Mutating an antibody Fv against a DUF6950 protein

The target is a DUF6950 domain-containing protein from Aurantimonadaceae: MTRVTGWEKALVSVIERHAAMPFAWGKSDCGMLAADCVEAVLGEDLFGRYRGYSTELGAARKLKKGGFSTVEDVFSSAFEEVAPSLAQRGDVGVIERDGKIGAGVITSFGFACRGETSVRYEPITAVKRAFKVR

The starting Fv, numbered sequentially along each chain: VH: EVQLVQSGAEVKKPGSSVKVSCKASGGSFSDHGISWVRQAPGQGLEWMGVIFPKEDDTNYAQKFQGRVTITADESTSTAYMELSSLRSEDTAVYYCARDLSVFVVGGFGYWGQGTLVTVSS VL: NFMLTQPHSVSESPGKTVTISCTRSSGSIGYGSVQWYQQRPGSAPTTVIYENNKRPSGVPDRFSGSIDSSSNSASLTISGLKTEDEADYYCQSTDYSSRSAVFGGGTKLTVL

Modelled complex:
């Protein structure tokens, strides 16, 4: 897979759109933030089959129907894993907090992930696993 | 080998604007953040904001939001900082600084020589 | 949002060792990298430590950095003090909630 020309600005535009929204399952959650960022970077909606839910249970059902139990497994099935310290801007990853896995994307300001009112940023050193989006 | 060369000193009246340039040479420009940091006479360092040129992505300290604009021109490897509605308190040396890492604000590896901006009536 | 607090001044004799502290007011000091900058009078800052304890090329190994989670602080240690080390020193870290750099207030090192 090859990144599209202008993916850098497209990625920023997606993150800004999510930052202007509150958390909402199926619209702006950790999975949809990552899916929208991947679409911006690659120019195709690679994870489109996981869209179309409005609840936490609906998100889990989409993963199960796709043959996966975690977002990590979805990323691993699509992309080569990379050490977080070697990840590039536009790569996706996961962070673990209090036993919960959150998806996100590597950016110039750190690891961008979904918060309740906006996008939050974490240090790259907090990223559990990273995956090459390329 | 990376060098940041800034424009010369300026004297400005209150209410006007100033635009300071920062030209990078000897290394990659677009892949790193360029921050602006100021220092009033006898005072410490104060971060104003950053631009990531390739993304055209910026962030500003809340204190300067609405008055500062940071831009970059990749073709000339030059960043700019414009501060509007100048007051005497804006008298300071203004520095540009380039991140060492491509991922985080604040790991500055290279500093410009500084530009004195004096705001007086 | 957090603050970084440094002593206003420190002094020590040539050949000796000095340590400059940098205490974070809220959140863990380890939650981001800490940098140290040296600024001689009339000059631009230069970087002496980045990522807690790494030295840029050309910075002598008598400059070292560390962090201490128990005191929630970072330290710059300069051994074998020389008169040219007389300068202001600033610590700096990142506030990820505001995507901003945060500087300490600065420490004036006098070498007597």
């Amino acid at each position: 897979m090859t990144r599209v020309t202008g993916w850098e600005k497209a990625l920023v535009s997606v993150i800004e759109r999510h930052a202007a929204m509150p958390f909402a399952w199926g619209k702006s959650d950790c999975g949809m933030l990552a899916a929208d960022c991947v679409e911006a970077v690659l120019g195709e909606d690679l994870f489109g089959r996981y869209r179309g839910y409005s609840t936490e249970l609906g998100a889990a059902r989409k993963l199960k129907k796709g043959g996966f139990s975690t977002v990590e497994d979805v990323f691993s099935s699509a992309f080569e894993e990379v050490a977080p310290s070697l990840a590039q801007r536009g790569d996706v990853g996961v962070i673990e907090r209090d036993g919960k896995i959150g998806a996100g994307v590597i950016t110039s300001f750190g690891f961008a992930c979904r918060g309740e009112t906006s996008v939050r940023y974490e240090p790259i050193t907090a990223v559990k696993r990273a995956f090459k989006v390329r | 080998e990376v060098q940041l060369v800034q424009s010369g000193a300026e004297v400005k009246k209150p209410g006007s604007s100033v635009k300071v340039s920062c030209k990078a040479s000897g290394g990659s420009f677009s892949d790193h953040g360029i921050s602006w940091v100021r220092q009033a006479p006898g005072q410490g360092l104060e971060w104003m904001g950053v631009i990531f040129p390739k993304e055209d992505d910026t962030n500003y300290a809340q204190k300067f939001q609405g008055r500062v604009t940071i831009t970059a021109d990749e073709s000339t490897s030059t960043a700019y900082m414009e501060l509007s509605s100048l007051r005497s308190e804006d008298t300071a040396v203004y520095y540009c600084a380039r991140d060492l890492s491509v991922f985080v604000v604040g790991g500055f590896g290279y500093w410009g020589q500084g530009t004195l901006v004096t705001v007086s009536s | 949002n957090f603050m970084l607090t440094q002593p206003h001044s420190v002094s020590e004799s040539p050949g000796k060792t000095v340590t400059i502290s940098c205490t974070r007011s809220s959140g863990s000091i380890g939650y981001g990298s800490v940098q140290w900058y040296q600024q001689r009078p009339g000059s631009a800052p230069t970087t002496v430590i980045y990522e807690n304890n790494k030295r840029p090329s050309g910075v002598p190994d008598r400059f070292s950095g560390s962090i201490d989670s128990s005191s929630n602080s970072a330290s710059l240690t300069i051994s074998g003090l020389k008169t040219e080390d007389e300068a202001d020193y600033y610590c700096q870290s990142t506030d990820y909630s505001s995507r901003s750099a945060v500087f300490g207030g600065g420490t004036k090192l006098t070498v007597l």

Every structure and change in binding described here comes from a model's prediction of the interface, not from measurement.

1. What happens if the starting Fv, our first parent, takes heavy-chain Asp57Gly and light-chain Arg99Ser? Asp57, in CDR-H2, rests against target Val12 near the like-charged Glu16, while Arg99, in CDR-L3, lies against target Phe109 and Tyr121. Predicted affinity falls sharply, and the parent stays. The model cannot place this mutant reliably, so its contacts are unknown. Both side chains shrink, and lost packing may outweigh any relief from charge repulsion.

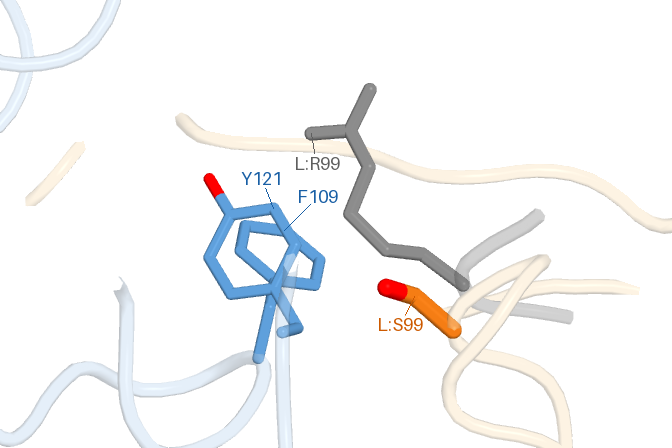
Light-chain Arg99Ser beside target Phe109 and Tyr121, with the old side chain in gray, the new one in orange and target residues in blue. These views use one predicted model apiece and draw its polar contacts as dashes; the text follows the consensus of the predictions, so the two can differ.

2. How does the Fv respond to heavy-chain Glu55Tyr and Val102Glu? Glu55, in CDR-H2, forms a salt bridge with target Arg89, hydrogen-bonds to Ser108 and packs against Glu8 and Val12. Val102, in CDR-H3, grazes target Arg89 and Ser108. The calculation strongly disfavors the pair, and no dependable pose emerges. Tyrosine cannot make the salt bridge, and an acid on another loop apparently does not compensate.

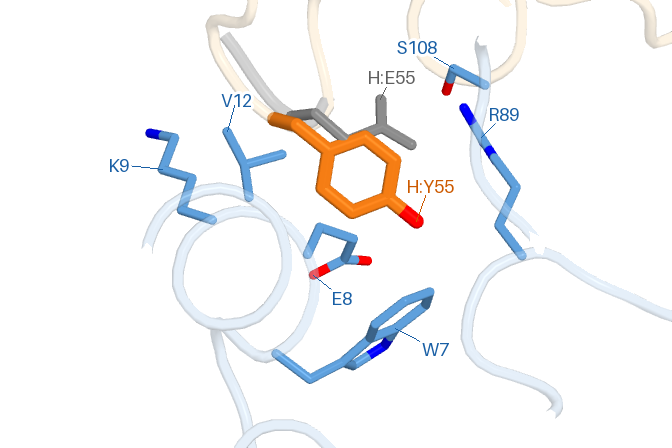
Heavy-chain Glu55Tyr laid onto the parent's pose, near target Glu8, Val12, Arg89 and Ser108.

3. What about heavy-chain Thr58Trp with light-chain Tyr96Ile? Thr58, in CDR-H2, only brushes target Phe109, whereas Tyr96, in CDR-L3, lies across target Tyr121, Glu122 and Pro123. By the model, this mutant is far less likely to bind, and its position on the target is uncertain. Isoleucine may cover that stretch less well than a flat ring, or tryptophan may be too bulky for its site.

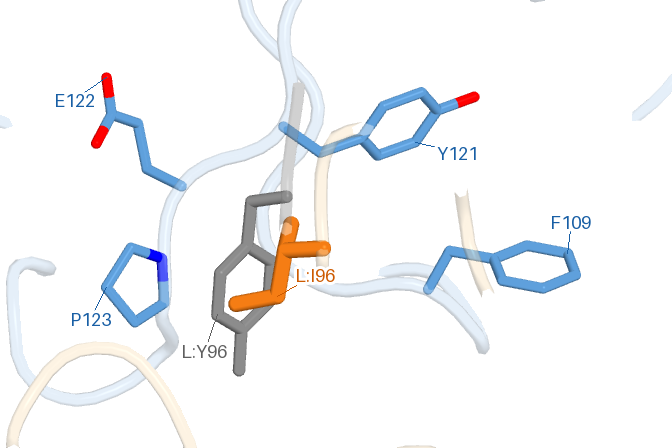
Light-chain Tyr96Ile with target Phe109, Tyr121, Glu122 and Pro123.

4. Do the larger side chains of heavy-chain Lys54Arg and Val102Tyr help or hurt? Lys54, in CDR-H2, leans on Glu8 in a target helix, and Val102 makes glancing contact with target Arg89 and Ser108. The modelled interaction gets much weaker, leaving no trustworthy contacts to inspect. Since arginine keeps the positive charge, crowding by tyrosine is a reasonable suspect, though either mutation could be responsible.

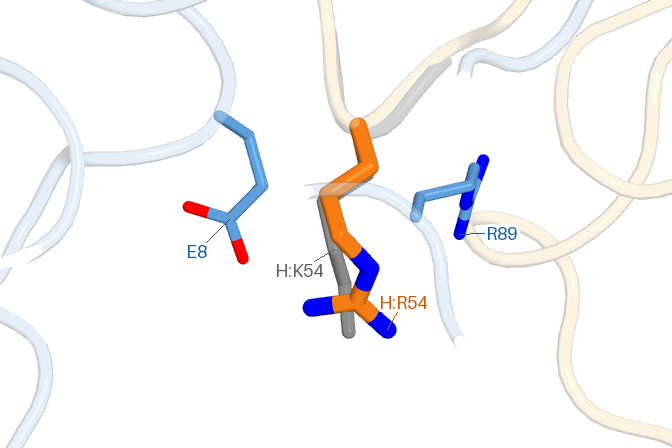
Heavy-chain Lys54Arg laid onto the parent's pose, with target Glu8 and Arg89.

5. What would you expect of heavy-chain Lys54Glu and Phe103Ser? Lys54 touches target Glu8. Phe103, in CDR-H3, nestles among target Ala87, Gln88, Arg89, Ile106 and Ile124, and its backbone hydrogen-bonds to that of Gly110. The pair is predicted to impair binding severely, and the model settles on no clear arrangement. Plausibly, the new glutamate repels target Glu8, while small, polar serine leaves a partly hydrophobic patch uncovered.

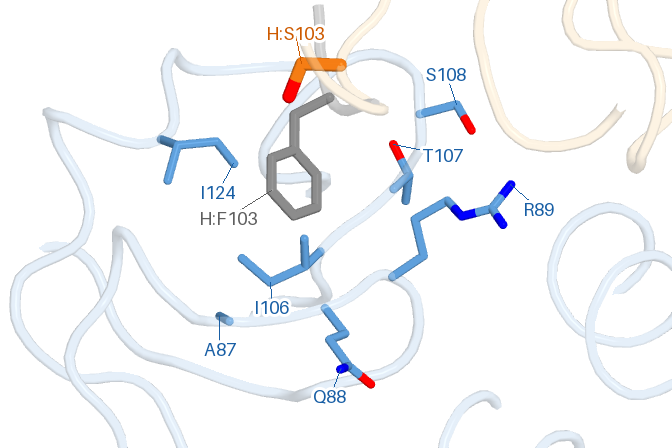
Heavy-chain Phe103Ser among target Ala87, Gln88, Arg89, Ile106 and Ile124.

6. How do two neighboring mutations, heavy-chain Lys54His and Glu55Ala, fare together? Both original residues touch target Glu8, and Glu55 also reaches Val12, Arg89 and Ser108. This mutant is heavily disfavored by the calculation and cannot be positioned with confidence. Alanine's side chain offers neither a salt bridge nor a hydrogen bond, and mostly neutral histidine probably complements target Glu8 less well than lysine.

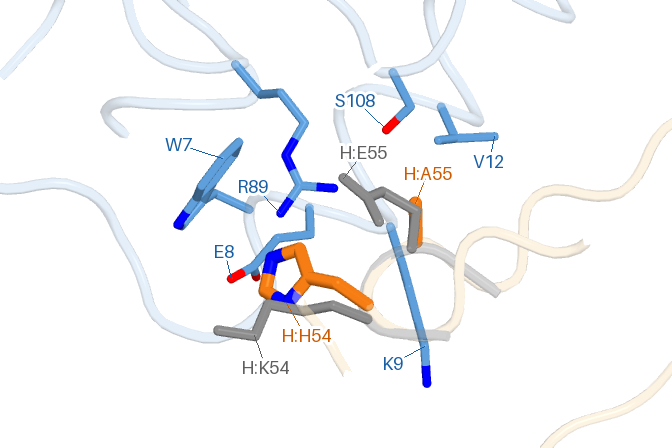
Heavy-chain Glu55Ala and Lys54His laid onto the parent's pose, near target Glu8, Val12, Arg89 and Ser108.

7. What if one loop gains a ring and another gives one up, through heavy-chain Glu55Tyr and Phe103Gly? Glu55 bonds to target Arg89 and Ser108, and Phe103 covers the patch around target Ile106 and Ile124. Predicted affinity drops steeply, so the starting Fv remains the parent. Without a reliable pose, we can only infer that losing both a charge pair and hydrophobic packing is costly. Glycine may also loosen CDR-H3.

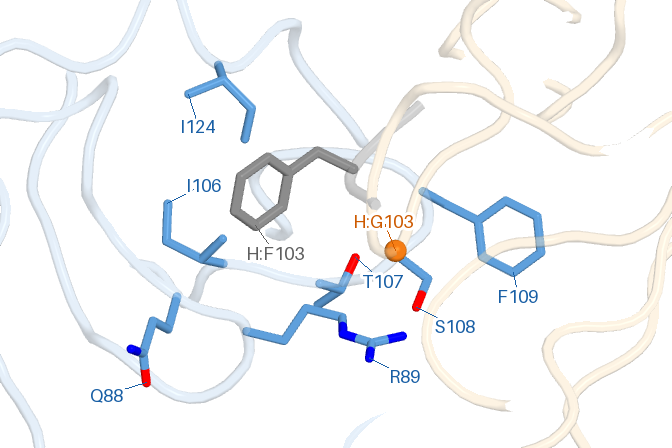
Heavy-chain Phe103Gly laid onto the parent's pose, near target Arg89, Ile106, Phe109 and Ile124.

8. What comes of heavy-chain Gly107Ala and Phe108Leu? Both sit in CDR-H3, and neither original residue touches the target consistently. The modelled interaction gets stronger, and this mutant becomes the parent. The new residues make no lasting contact either, so their contacts do not explain the gain. Alanine might restrain the loop, or leucine might alter the packing at its base.

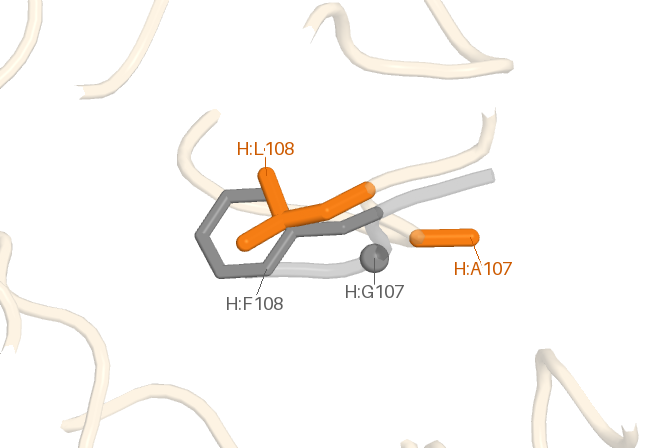
Heavy-chain Gly107Ala and Phe108Leu, with no target residue close enough to draw.

9. Where do heavy-chain Asp56Leu and light-chain Tyr31Phe take this parent? Asp56, in CDR-H2, just reaches target Lys9. Tyr31, in CDR-L1, hydrogen-bonds to target Glu122 and rests on Pro123. The model finds the mutant much less likely to bind and gives it no firm placement. Phenylalanine lacks the hydroxyl that probably makes the hydrogen bond, and leucine removes a possible attraction to target Lys9.

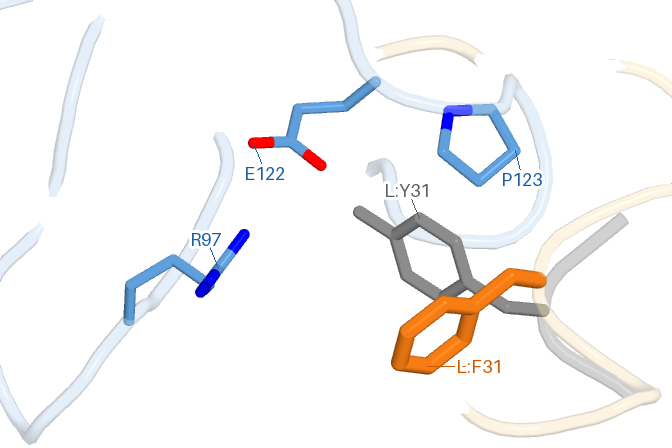
Light-chain Tyr31Phe laid onto the parent's pose, with target Arg97, Glu122 and Pro123.

10. What would you predict for heavy-chain Asp57Ala and Phe103Leu? Asp57 touches target Val12 close to the acidic Glu16, and in this parent Phe103 contacts target Ile106 and Ile124. The pair is predicted to improve binding, and both mutations are carried forward. Ala57 keeps the Val12 contact, while Leu103 lightly brushes target Pro84, Ser85, Ala87, Ile106 and Ile124. Removing repulsion while preserving packing is a likely reason, although leucine's share cannot be separated. Glycine at position 57 also removed the charge in mutant 1, but it lacked alanine's methyl group and came with the loss of light-chain Arg99.

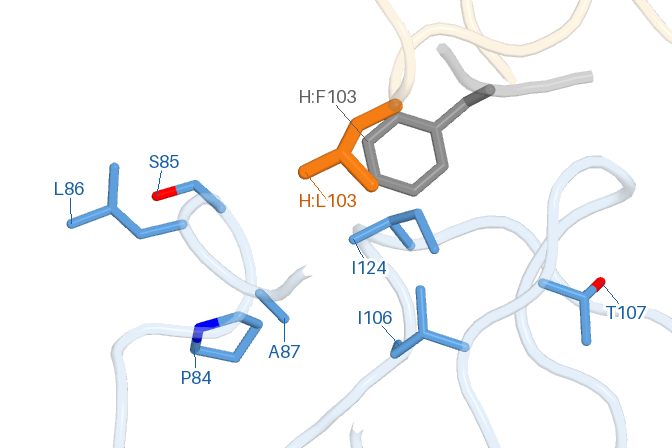
Heavy-chain Phe103Leu among target Pro84, Ser85, Ala87, Ile106 and Ile124.

11. What is the effect of removing two charges through heavy-chain Glu55Asn and light-chain Arg99Leu? Glu55 still bonds to target Arg89 and Ser108, and Arg99 lies against target Phe109 and Tyr121. The calculation disfavors this mutant by a wide margin and leaves its pose unresolved. Shorter, neutral asparagine cannot keep the salt bridge, and leucine may suit the two aromatic rings less well than arginine's flat, charged tip.

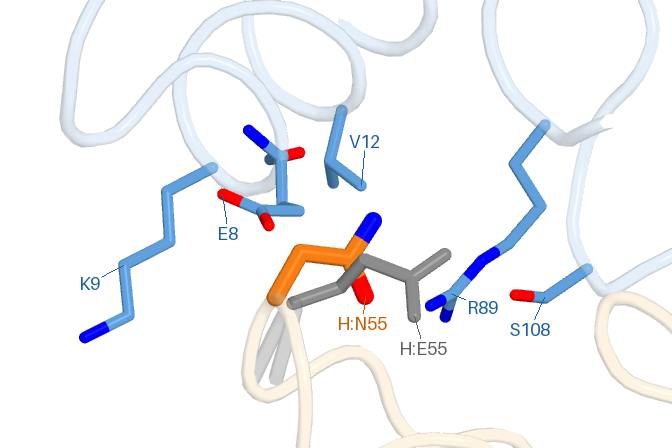
Heavy-chain Glu55Asn laid onto the parent's pose, near target Glu8, Val12, Arg89 and Ser108.

12. How about heavy-chain Asp99Gln, in CDR-H3, with light-chain Gly32Asp, in CDR-L1? Neither original residue has a persistent contact with the target. Predicted affinity is essentially unchanged, and the parent is kept. Light-chain Asp32 now skims target Pro123, and heavy-chain Leu103 settles against target Arg89 and Ile106. Added contacts evidently need not strengthen a prediction, perhaps because costs elsewhere offset them.

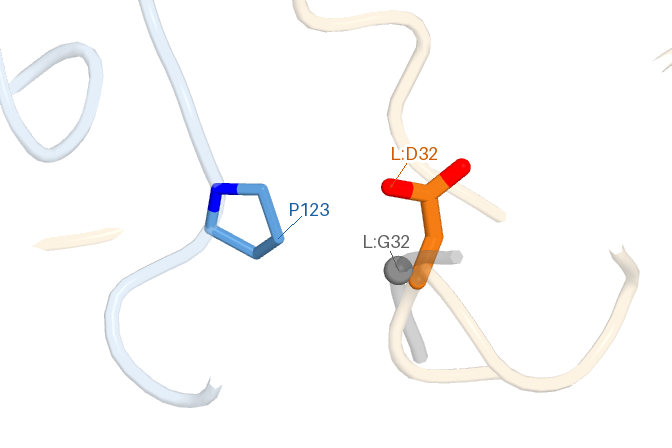
Light-chain Gly32Asp beside target Pro123.

13. What do two conservative light-chain mutations, Tyr31Phe and Arg99Lys, do? Tyr31 bonds to target Glu122 and touches Pro123, while Arg99 meets target Phe109 and Tyr121. The modelled interaction becomes far weaker. Lys99 still contacts both rings, but Phe31 loses the hydrogen bond and scarcely reaches Pro123. Together with mutant 9, this points to the tyrosine hydroxyl, though Tyr31Phe is never tested alone and lysine may be an imperfect substitute for arginine.

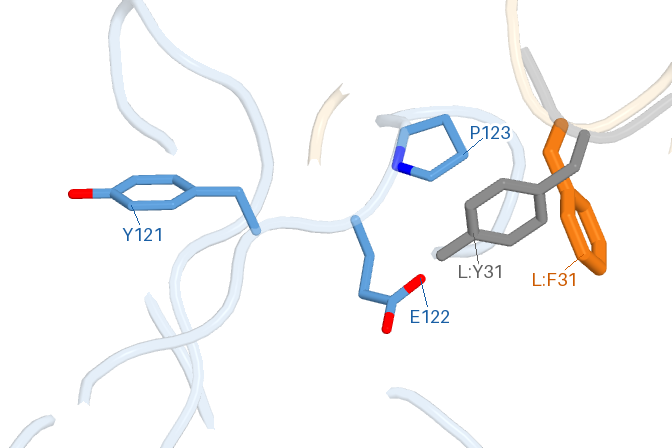
Light-chain Tyr31Phe with target Tyr121, Glu122 and Pro123.

14. Which way does the balance tip with heavy-chain Val105Ile and light-chain Tyr96Ala? Val105, in CDR-H3, sits against target Phe109, and Tyr96 spans target Tyr121 to Pro123. Predicted affinity falls, and the parent stands. Ile105 keeps its Phe109 contact, and heavy-chain Leu103 gains packing with target Ile106 and a backbone hydrogen bond to Ser108. However, Ala96 no longer reaches Tyr121, and light-chain Tyr31 loses its bond to Glu122. The Tyr96 ring may therefore both cover the target and help hold that nearby bond in place.

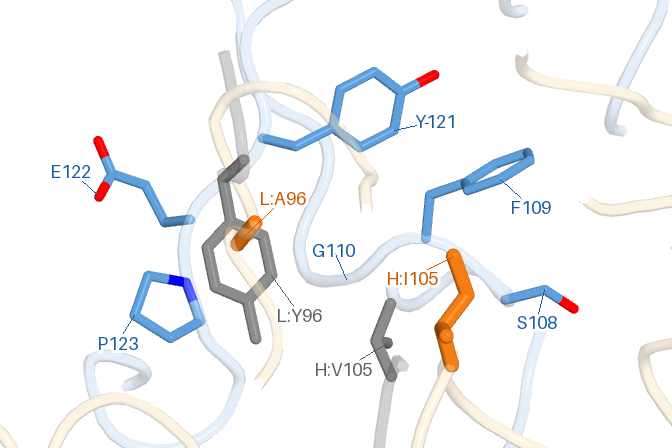
Light-chain Tyr96Ala and heavy-chain Val105Ile with target Ser108, Phe109, Tyr121, Glu122 and Pro123.

15. What follows from heavy-chain Asp99Gly and light-chain Ser98Thr? The original residues, in CDR-H3 and CDR-L3, make no consistent contact with the target. The mutant is favored by the calculation and becomes the parent. Neither new residue engages the target steadily, but heavy-chain Asp31, in CDR-H1, gains a backbone hydrogen bond with target Arg89, and heavy-chain Leu103 packs against Arg89 and Ile106. The effect is probably indirect, perhaps with glycine letting CDR-H3 settle differently, though threonine may contribute. Mutant 12 lost the same charge and gained the same Leu103 packing without benefit, so those changes seem insufficient as an explanation.

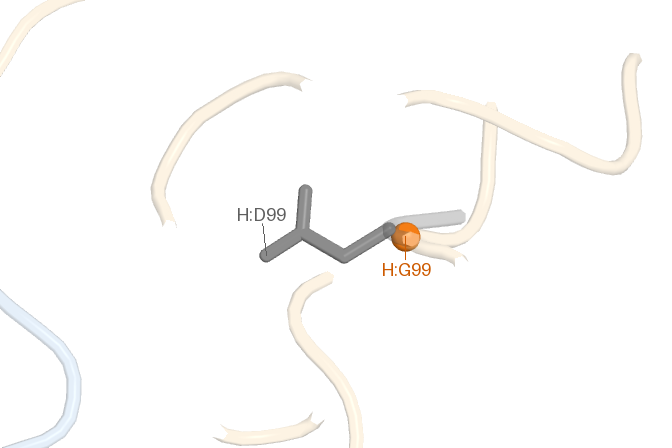
Heavy-chain Asp99Gly, with no target residue near enough to show.

The best design overall is mutant 15, which carries heavy-chain Asp57Ala, Asp99Gly, Phe103Leu, Gly107Ala and Phe108Leu, plus light-chain Ser98Thr. Its interface is modelled with confidence, and it is predicted to bind far better than the starting Fv.

Its sequence is: VH: EVQLVQSGAEVKKPGSSVKVSCKASGGSFSDHGISWVRQAPGQGLEWMGVIFPKEDATNYAQKFQGRVTITADESTSTAYMELSSLRSEDTAVYYCARGLSVLVVGALGYWGQGTLVTVSS VL: NFMLTQPHSVSESPGKTVTISCTRSSGSIGYGSVQWYQQRPGSAPTTVIYENNKRPSGVPDRFSGSIDSSSNSASLTISGLKTEDEADYYCQSTDYSTRSAVFGGGTKLTVL

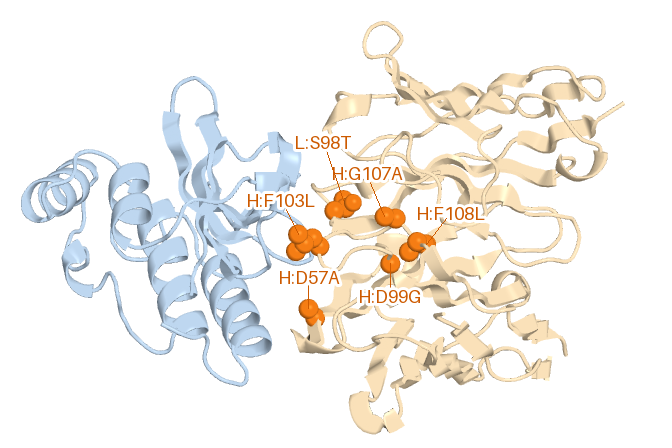
The whole final complex, with the target in pale blue, the Fv in pale orange and side chains that differ from the start as orange spheres.

What, then, does this target want from a binder? Because the mutations all come in pairs, preferences at single positions are inferences. Around target Arg89, the predictions favor acidic partners at heavy-chain Asp31 and Glu55, with Lys54 alongside at target Glu8. Near target Val12 and Glu16, they favor a small, neutral residue such as heavy-chain Ala57. Target Phe109 is surrounded by heavy-chain Val50, Phe52, Asn59 and Val105, a largely hydrophobic set, and by light-chain Arg99. The stretch from target Tyr121 to Pro123 suits the light-chain tyrosines, Tyr96 for its ring and Tyr31 for its hydroxyl.

In CDR-H3, the predictions favor a hydrophobic side chain at heavy-chain position 103 facing target Ile106, and leucine is enough. The flanking Val102 and Val104 make backbone hydrogen bonds with target Ser108 in the final design, and mutations in this loop that lie outside the interface also accompany predicted gains. Every mutant that replaces heavy-chain Lys54, Glu55 or Val102, or light-chain Tyr31, Tyr96 or Arg99, is disfavored, as are those with serine or glycine at heavy-chain position 103. The predictions thus favor keeping these contacts, relieving charge repulsion beside them and adjusting the loop residues that support them.